# Fitting a nanobody to the ribonuclease VapC

A phenylalanine on one of the target's helices stands out at this site, surrounded by aliphatic side chains and a rim of polar and charged ones. The target is the ribonuclease VapC from Chloroflexota, possibly just one domain of it, and the binder is a 112-residue nanobody. All structures and binding effects here are model predictions, not experimental findings.

Target sequence: MNEVILDTDILSEVLKGKDKAVYEQATAYQTAVGHLTTTTITLMEIVFGLQRRQQQEALTAVLRFVKQGKLIALPFDNRCAILAGELYAKLEGTGQRIGQANTMIAATAVVYQLPLITGNQRHYQRIAGQGYNLTMSNWRES

Starting nanobody: EVQLVESGGGLVQAGGSLRLSCVASGIIIRDSAMAWYRQPPGNERDWVATILSVLTTEADSVKGRFTVSRDNAKNTLYLQMNSLEPEDTATYYCWDDKNKIWGQGTLVTVSS

In silico complex, binder last:
Amino acid sequence: MNEVILDTDILSEVLKGKDKAVYEQATAYQTAVGHLTTTTITLMEIVFGLQRRQQQEALTAVLRFVKQGKLIALPFDNRCAILAGELYAKLEGTGQRIGQANTMIAATAVVYQLPLITGNQRHYQRIAGQGYNLTMSNWRES
Amino acid sequence: EVQLVESGGGLVQAGGSLRLSCVASGIIIRDSAMAWYRQPPGNERDWVATILSVLTTEADSVKGRFTVSRDNAKNTLYLQMNSLEPEDTATYYCWDDKNKIWGQGTLVTVSS
Repeated sequence: MNEVILDTDILSEVLKGKDKAVYEQATAYQTAVGHLTTTTITLMEIVFGLQRRQQQEALTAVLRFVKQGKLIALPFDNRCAILAGELYAKLEGTGQRIGQANTMIAATAVVYQLPLITGNQRHYQRIAGQGYNLTMSNWRES
Repeated sequence: EVQLVESGGGLVQAGGSLRLSCVASGIIIRDSAMAWYRQPPGNERDWVATILSVLTTEADSVKGRFTVSRDNAKNTLYLQMNSLEPEDTATYYCWDDKNKIWGQGTLVTVSS
């Protein structure tokens, strides 16, 4: 099973454990790959959500997963920043903005050449429509 | 009624193994961060291990010796304890973070 990037909505649902289809996909994936992969943008959003909800055990666990390499957050480096800037300008120019965080996540997925697992396929299709190689699927579909 | 019930504790020789169980009723453990804590005699309750969704983490003092897991079909949390040391002697408690509920504990005594 090849590595994939979990978008914020999917990783949040994996951690909540309420969607059976998402949980079963995450279980099979983690068993085969040995870790979960996301972006530093998504990590920020997860930490914000857990902090706001005062879910201290979950927050502490997430921080430990990152430290131990069980949750890998791909860095938003210079290549990602340059591509995100290009995408943001192109999407604005065609009236197809998807938000800054989503644009940064998409740029990371394109740079690392990994599929993005997301429930927001409509937003990210706008990136693929600009000619960038962005593969998507959704674990919510069961 | 919401309840966490630990079992599997007892007396074991150093180097031995035990498997603790925590059976939950009235709640579903799949959607919570579930943890094991332990309280050595005369000491504070210390964190041992946590399972959140499909990932686990363990305290440095037990890493490689203890493994937390759960069986969602049985609504049961487990702690597999290997290579036990006298310092592992404690009452072990199950914790459900979503519902803020402790179990009553199960005593583990490791003799030299």

Numbering runs sequentially along each chain, not by an antibody scheme. Every replacement is in the binder, and each candidate is built on and compared with the best design so far, the incumbent.

## 1. Thr57 to Ala

Thr57, in CDR2, lies against the target's Ala61, Arg64 and Phe65 and hydrogen-bonds to its Gln68. According to the structural model, alanine increases binding, so it is carried forward.

Ala57 keeps only Phe65. The binder's Glu58 backbone now bonds to Gln68, while its Ala33 and Thr50 lose the target's Glu57. The loop may settle better with a smaller residue, though the contacts alone don't explain the gain.

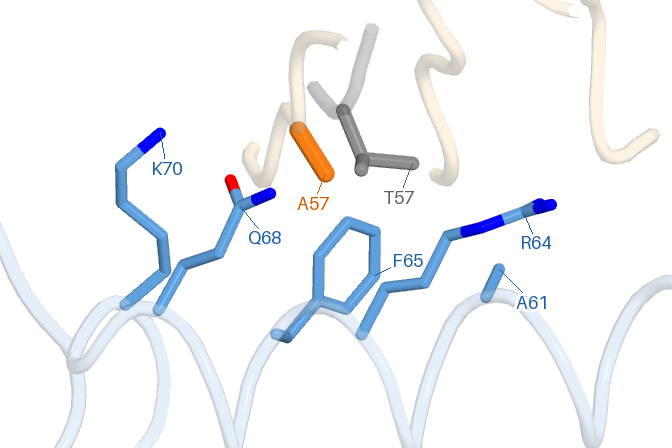
Thr57 to Ala near Ala61, Arg64, Phe65 and Gln68, with the old side chain gray, the new one orange and target residues blue. In every panel, a dashed line is a polar contact in that particular model; the discussion ignores those that don't recur across predictions.

## 2. Leu52 to Ile, Ser53 to His

In CDR2, Leu52 touches the target's Leu15, Ala58 and Phe65, while Ser53 touches Leu15 and hydrogen-bonds to the Val14 backbone. Carrying both replacements, the binder is predicted to bind worse than the incumbent.

Ile52 trades Ala58 for Ala61. His53 reaches Val14, Gly17 and Tyr23 but lacks serine's hydrogen bond, a plausible cost that this pair cannot isolate.

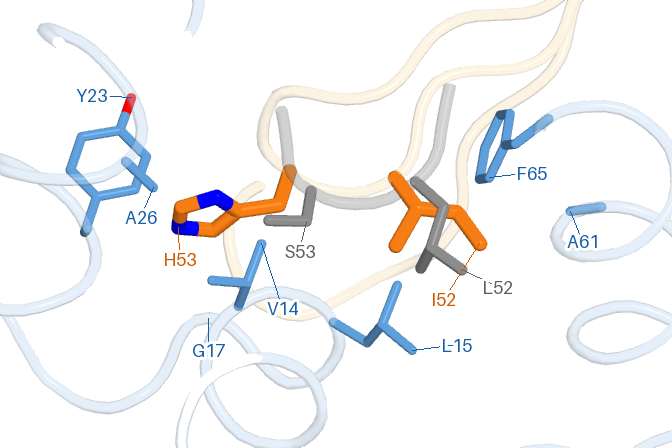
Leu52 to Ile and Ser53 to His, with the target's Val14, Leu15, Tyr23 and Phe65.

## 3. Thr50 to Ile, Leu52 to Asn

Thr50 only grazes the target's Ala61, Arg64 and Phe65, while Leu52 sits against Leu15, Ala58 and Phe65. Together, the replacements appear to disfavor binding strongly in the model.

No reliable pose emerges. Putting a polar amide into a greasy patch is a likely problem, but Ile50 could contribute too.

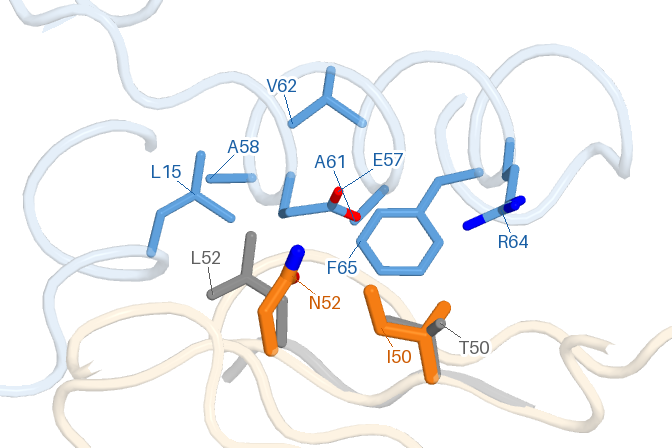
Thr50 to Ile and Leu52 to Asn laid onto the earlier pose, near the target's Leu15, Ala61 and Phe65.

## 4. Ala57 to Ser, Glu58 to Tyr

Ala57 touches the target's Phe65. Glu58 forms a salt bridge with Lys70 and a backbone hydrogen bond to Gln68. The model predicts that this pair sharply decreases binding.

The Phe65 contact and backbone bond survive, but the salt bridge goes. Either that loss or a hydroxyl beside the aromatic ring could be responsible.

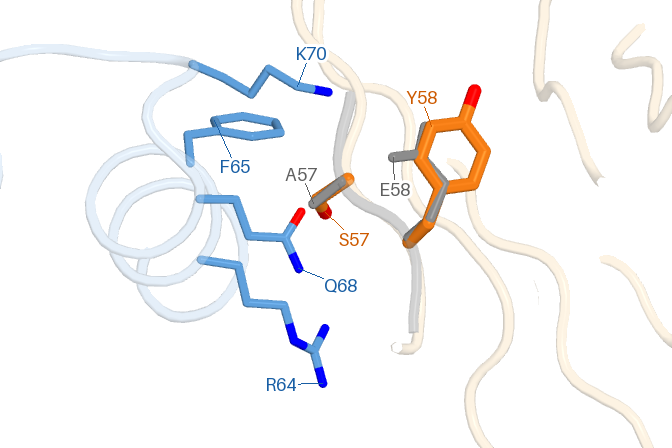
Ala57 to Ser and Glu58 to Tyr, with the target's Phe65, Gln68 and Lys70.

## 5. Leu52 to Ile, Ser53 to Gly

Leu52 again starts against the target's Leu15, Ala58 and Phe65, with Ser53 bonded to the Val14 backbone. This candidate is expected to bind worse than the incumbent.

Ile52 keeps leucine's partners and adds Ala61, whereas Gly53 hardly reaches Val14 or Tyr23. Suspicion falls on the missing serine, although Ile52 is not cleared.

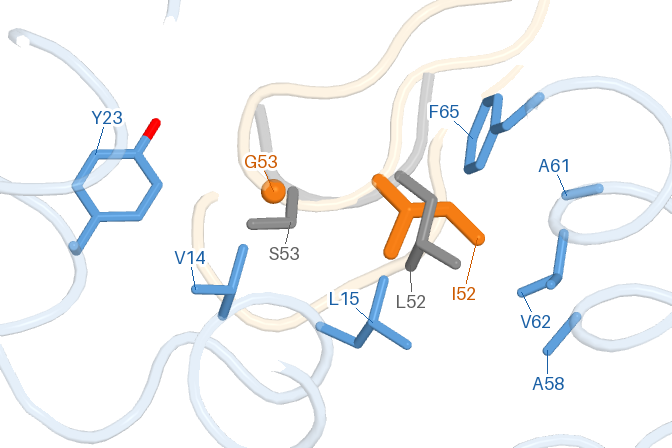
Leu52 to Ile and Ser53 to Gly, with the target's Val14, Leu15, Ala58 and Phe65.

## 6. Leu52 to Trp

Leu52 covers the patch formed by the target's Leu15, Ala58 and Phe65. Taken on its own, tryptophan appears to favor binding in the model, and it joins the incumbent.

Trp52 keeps those contacts, extends to the target's Leu50 and Val62, and hydrogen-bonds to the Leu15 backbone. Nearby, the binder's Val54 gains Leu36. The indole probably suits this patch because it offers a broad nonpolar face along with a hydrogen-bond donor.

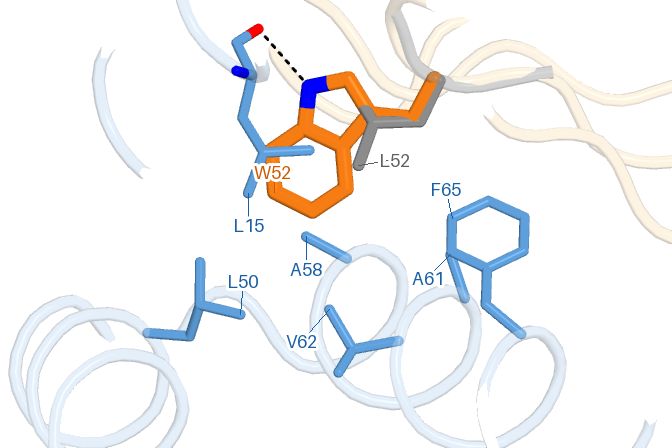
Leu52 to Trp among the target's Leu15, Leu50, Ala58, Val62 and Phe65.

## 7. Trp52 to Leu, Ala57 to Ser

Trp52 spans the target's hydrophobic patch, and Ala57 touches its Phe65. According to the structural model, replacing both greatly decreases binding.

Leu52 gives up the tryptophan's added contacts, reversing the previous gain. Ser57 picks up Arg64 and a hydrogen bond to Gln68, much as threonine had, and these evidently fail to compensate.

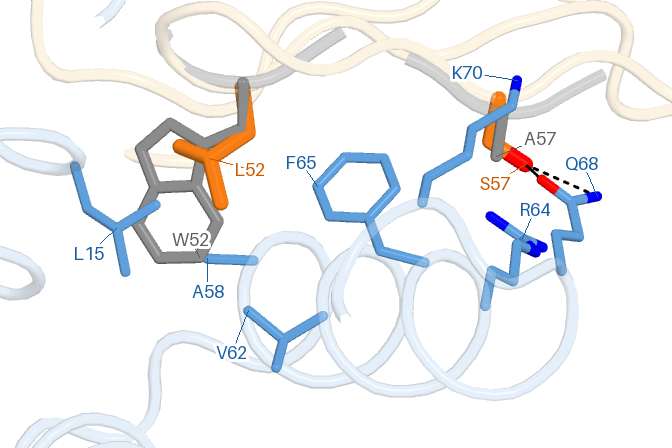
Trp52 to Leu and Ala57 to Ser, with the target's Leu15, Val62, Phe65 and Gln68.

## 8. Arg30 to Leu, Asp97 to Glu

Arg30, in CDR1, touches the target's Gly17 and bonds to its backbone. Asp97, in CDR3, bonds to the Ala58 backbone and lies against the target's like-charged Glu57. With both replaced, predicted binding is like the incumbent's, and neither is kept.

Leu30 trades Gly17 for Tyr23, while Glu97 retains the backbone bond and the nearby negative charge. The changes may be minor or may cancel.

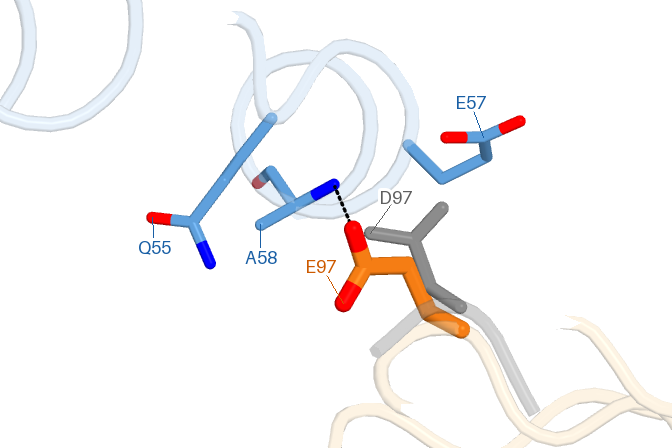
Asp97 to Glu beside the target's Gln55, Glu57 and Ala58.

## 9. Leu55 to Asp

Leu55, in CDR2, rests against the target's Leu36, Phe65 and Lys70. By itself, aspartate appears to disfavor predicted binding heavily.

The model finds no trustworthy pose. Even with a lysine nearby, burying a carboxylate against leucine and phenylalanine probably costs too much.

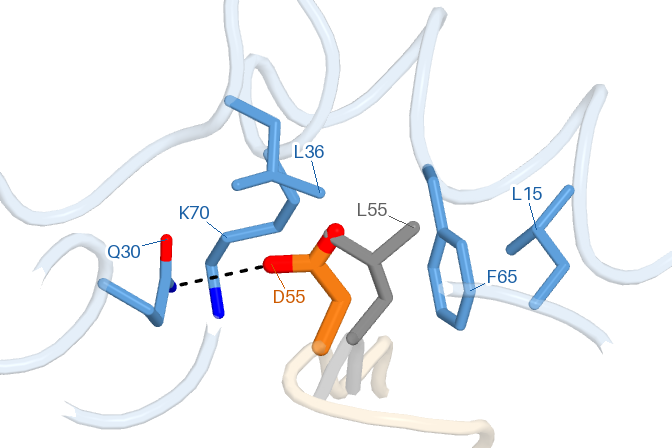
Leu55 to Asp, with the target's Leu36, Phe65 and Lys70.

## 10. Ser53 to Tyr

Ser53 fits against the target's Val14 and Leu15, bonding to the Val14 backbone. In the model, tyrosine decreases binding by a wide margin.

Tyr53 touches Val14, Gly17, Tyr23 and Ala26 and bonds to the Tyr23 backbone instead. Meanwhile the binder's Trp52 loses the target's Leu50, and Val54 loses Tyr23. The ring seems to sacrifice serine's bond and displace its neighbors.

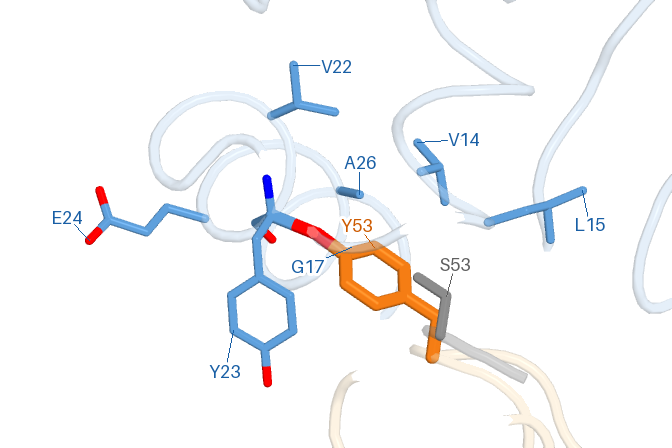
Ser53 to Tyr near the target's Val14, Gly17, Tyr23 and Ala26.

## 11. Val54 to Ala

Val54 nestles among the target's Tyr23, Ala26, Thr27, Gln30 and Leu36. Carrying alanine, the binder is predicted to bind worse than the incumbent.

Only the Gln30 contact remains, suggesting that a methyl group is too small to fill this hollow.

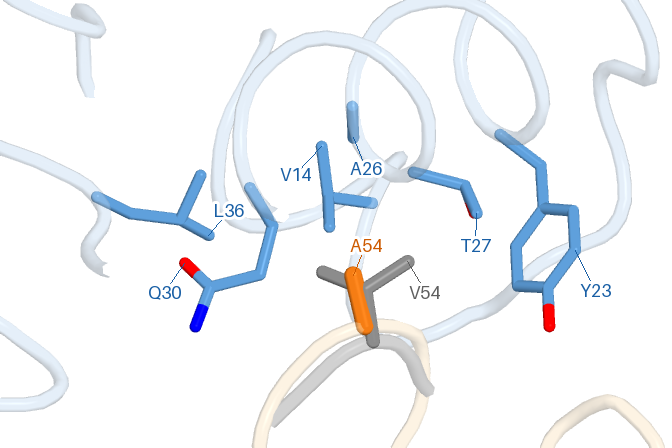
Val54 to Ala among the target's Tyr23, Ala26, Thr27, Gln30 and Leu36.

## 12. Thr56 to Lys

Thr56, in CDR2, hydrogen-bonds through its backbone to the target's Lys70. Taken alone, lysine appears binding-neutral in the model and is not adopted.

The bond persists, presumably because it does not depend on the side chain.

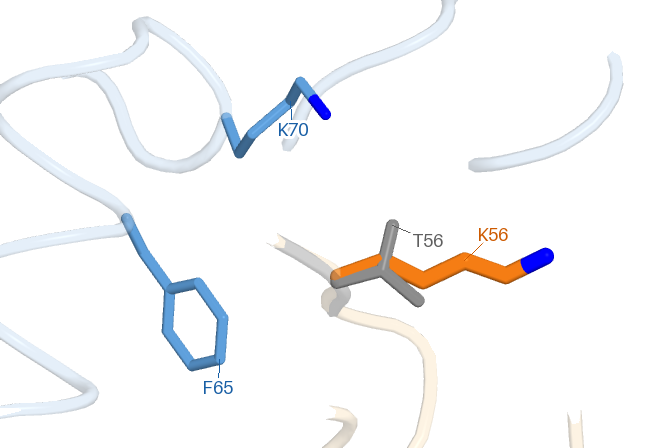
Thr56 to Lys, with the target's Phe65 and Lys70.

## 13. Thr56 to Ile

Isoleucine now replaces the same threonine, whose backbone holds the target's Lys70. The model leaves binding essentially unaffected, and the incumbent stays.

The backbone bond survives again. The binder's Glu58 loses its salt bridge to Lys70 at no evident cost, hinting that the bridge matters little.

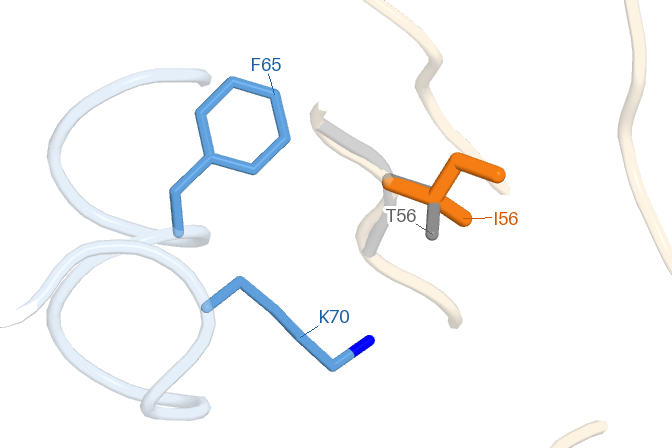
Thr56 to Ile, with the target's Phe65 and Lys70.

## 14. Ala33 to Leu, Glu58 to Tyr

Ala33, in CDR1, just brushes the target's Ala58 and Ala61, while the binder's Glu58 pairs with Lys70 and bonds to Gln68. This candidate is predicted to bind better than the incumbent, and both replacements are carried forward.

Leu33 rests on the target's Glu57 and Ala58, and Tyr58 keeps only the backbone bond to Gln68. The binder's Asp31 gains a salt bridge to Lys18 and its Thr56 another hydrogen bond to Lys70, though Trp52 loses Val62. Leucine plausibly fills a gap, but neither replacement is isolated. Tyr58's acceptability here casts suspicion on Ser57 in candidate 4.

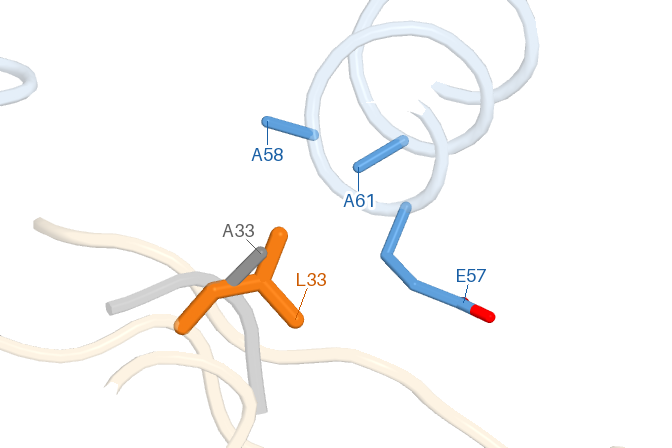
Ala33 to Leu beside the target's Glu57, Ala58 and Ala61.

## 15. Asp31 to Tyr, Trp52 to Ile

Asp31, in CDR1, forms a salt bridge with the target's Lys18. Trp52 bonds to the Leu15 backbone and touches the target's Leu15, Leu50, Ala58 and Phe65. Together, the replacements appear neutral for predicted binding, and neither is kept.

Tyr31 lies against Gly17 and Lys18. Ile52 touches Leu15, Ala61 and Phe65 without the hydrogen bond. From this pair alone, one replacement could be masking the other.

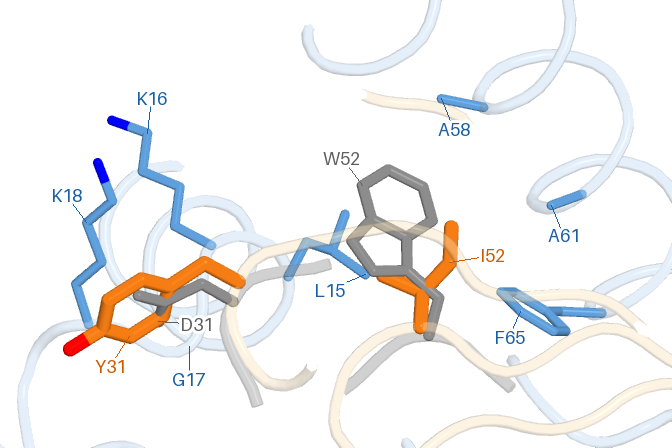
Asp31 to Tyr and Trp52 to Ile, with the target's Leu15, Gly17, Lys18 and Phe65.

## 16. Asp31 to Tyr

This time only Asp31, the partner of the target's Lys18, is replaced. According to the model, binding is about unchanged, so aspartate stays.

Tyrosine's contact with Gly17 and Lys18 seems to serve as well as the salt bridge. That implies Ile52 also cost little in candidate 15, so tryptophan is apparently dispensable in this background.

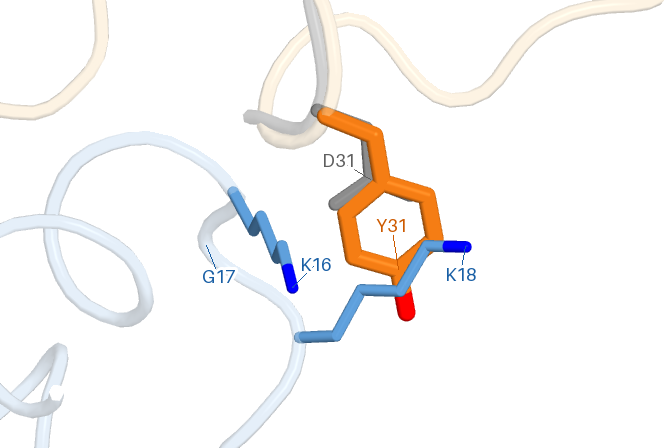
Asp31 to Tyr beside the target's Lys16, Gly17 and Lys18.

## 17. Leu33 to Ile, Ser53 to His

Leu33 touches the target's Glu57 and Ala58, and Ser53 bonds to the Val14 backbone. Carrying both replacements, the binder is expected to bind far worse than the incumbent.

Ile33 keeps only Ala58. His53 bonds to the Leu15 and Lys16 backbones instead of Val14, while Trp52 loses the target's Leu50 and Val54 loses Tyr23. This echoes the disruption from Tyr53, although Ile33 may share the blame.

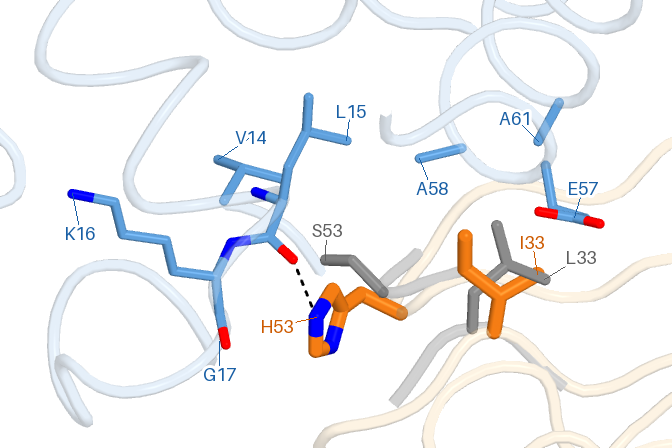
Leu33 to Ile and Ser53 to His, with the target's Val14, Leu15, Lys16, Glu57 and Ala58.

## 18. Arg30 to Tyr, Tyr58 to Arg

Arg30 bonds to the target's Gly17 backbone and touches Tyr23, while Tyr58 bonds to Gln68 through its own backbone. The pair appears binding-neutral in the model and is not retained.

Tyr30 makes only glancing contact with Gly17 and Tyr23, and Arg58 preserves the backbone bond. Neither original side chain seems critical.

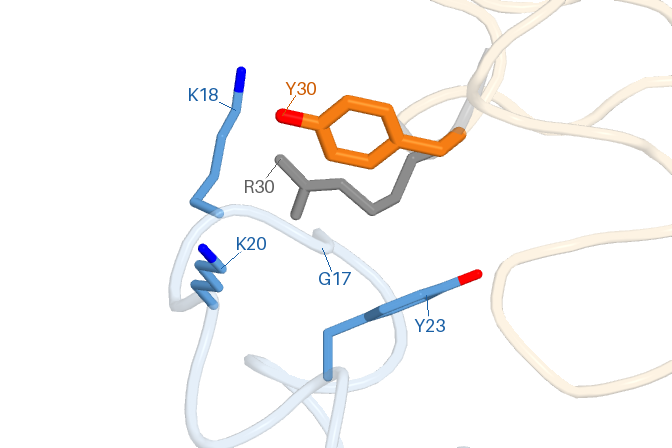
Arg30 to Tyr near the target's Gly17, Lys18 and Tyr23.

## What this target wants from a binder

The best design is candidate 14, carrying Ala33 to Leu, Leu52 to Trp, Thr57 to Ala and Glu58 to Tyr. It is predicted to bind far better than the start, with a confidently modelled interface.

Final nanobody: EVQLVESGGGLVQAGGSLRLSCVASGIIIRDSLMAWYRQPPGNERDWVATIWSVLTAYADSVKGRFTVSRDNAKNTLYLQMNSLEPEDTATYYCWDDKNKIWGQGTLVTVSS

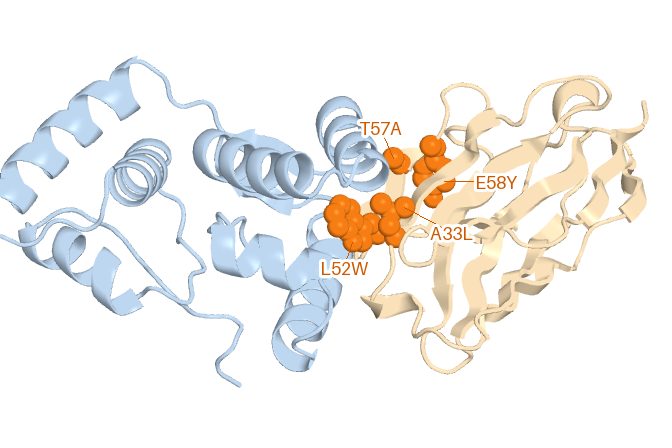
The final complex, with the target pale blue, the binder pale orange and side chains that differ from the start as orange spheres.

The predictions favor an interface carried by CDR2. Binder position 52 wants a hydrophobic side chain against the target's Leu15 and Phe65: tryptophan beats leucine, though isoleucine appears comparable to tryptophan in the final background. Position 53 favors serine, small and bonded to the Val14 backbone. Val54 and Leu55 supply nonpolar bulk toward the target's Tyr23, Leu36 and Phe65, and position 57 does best with alanine. In CDR1, Leu33 is favored, at least alongside Tyr58.

Binder positions 30, 31, 56 and 58 look tolerant, and the salt bridges at the rim seem optional. The predictions argue against a ring at 53, a smaller residue at 54 and a negative charge at 55. Less certainly, since they were only tested in pairs, they also discourage asparagine at 52, glycine at 53 and serine at 57.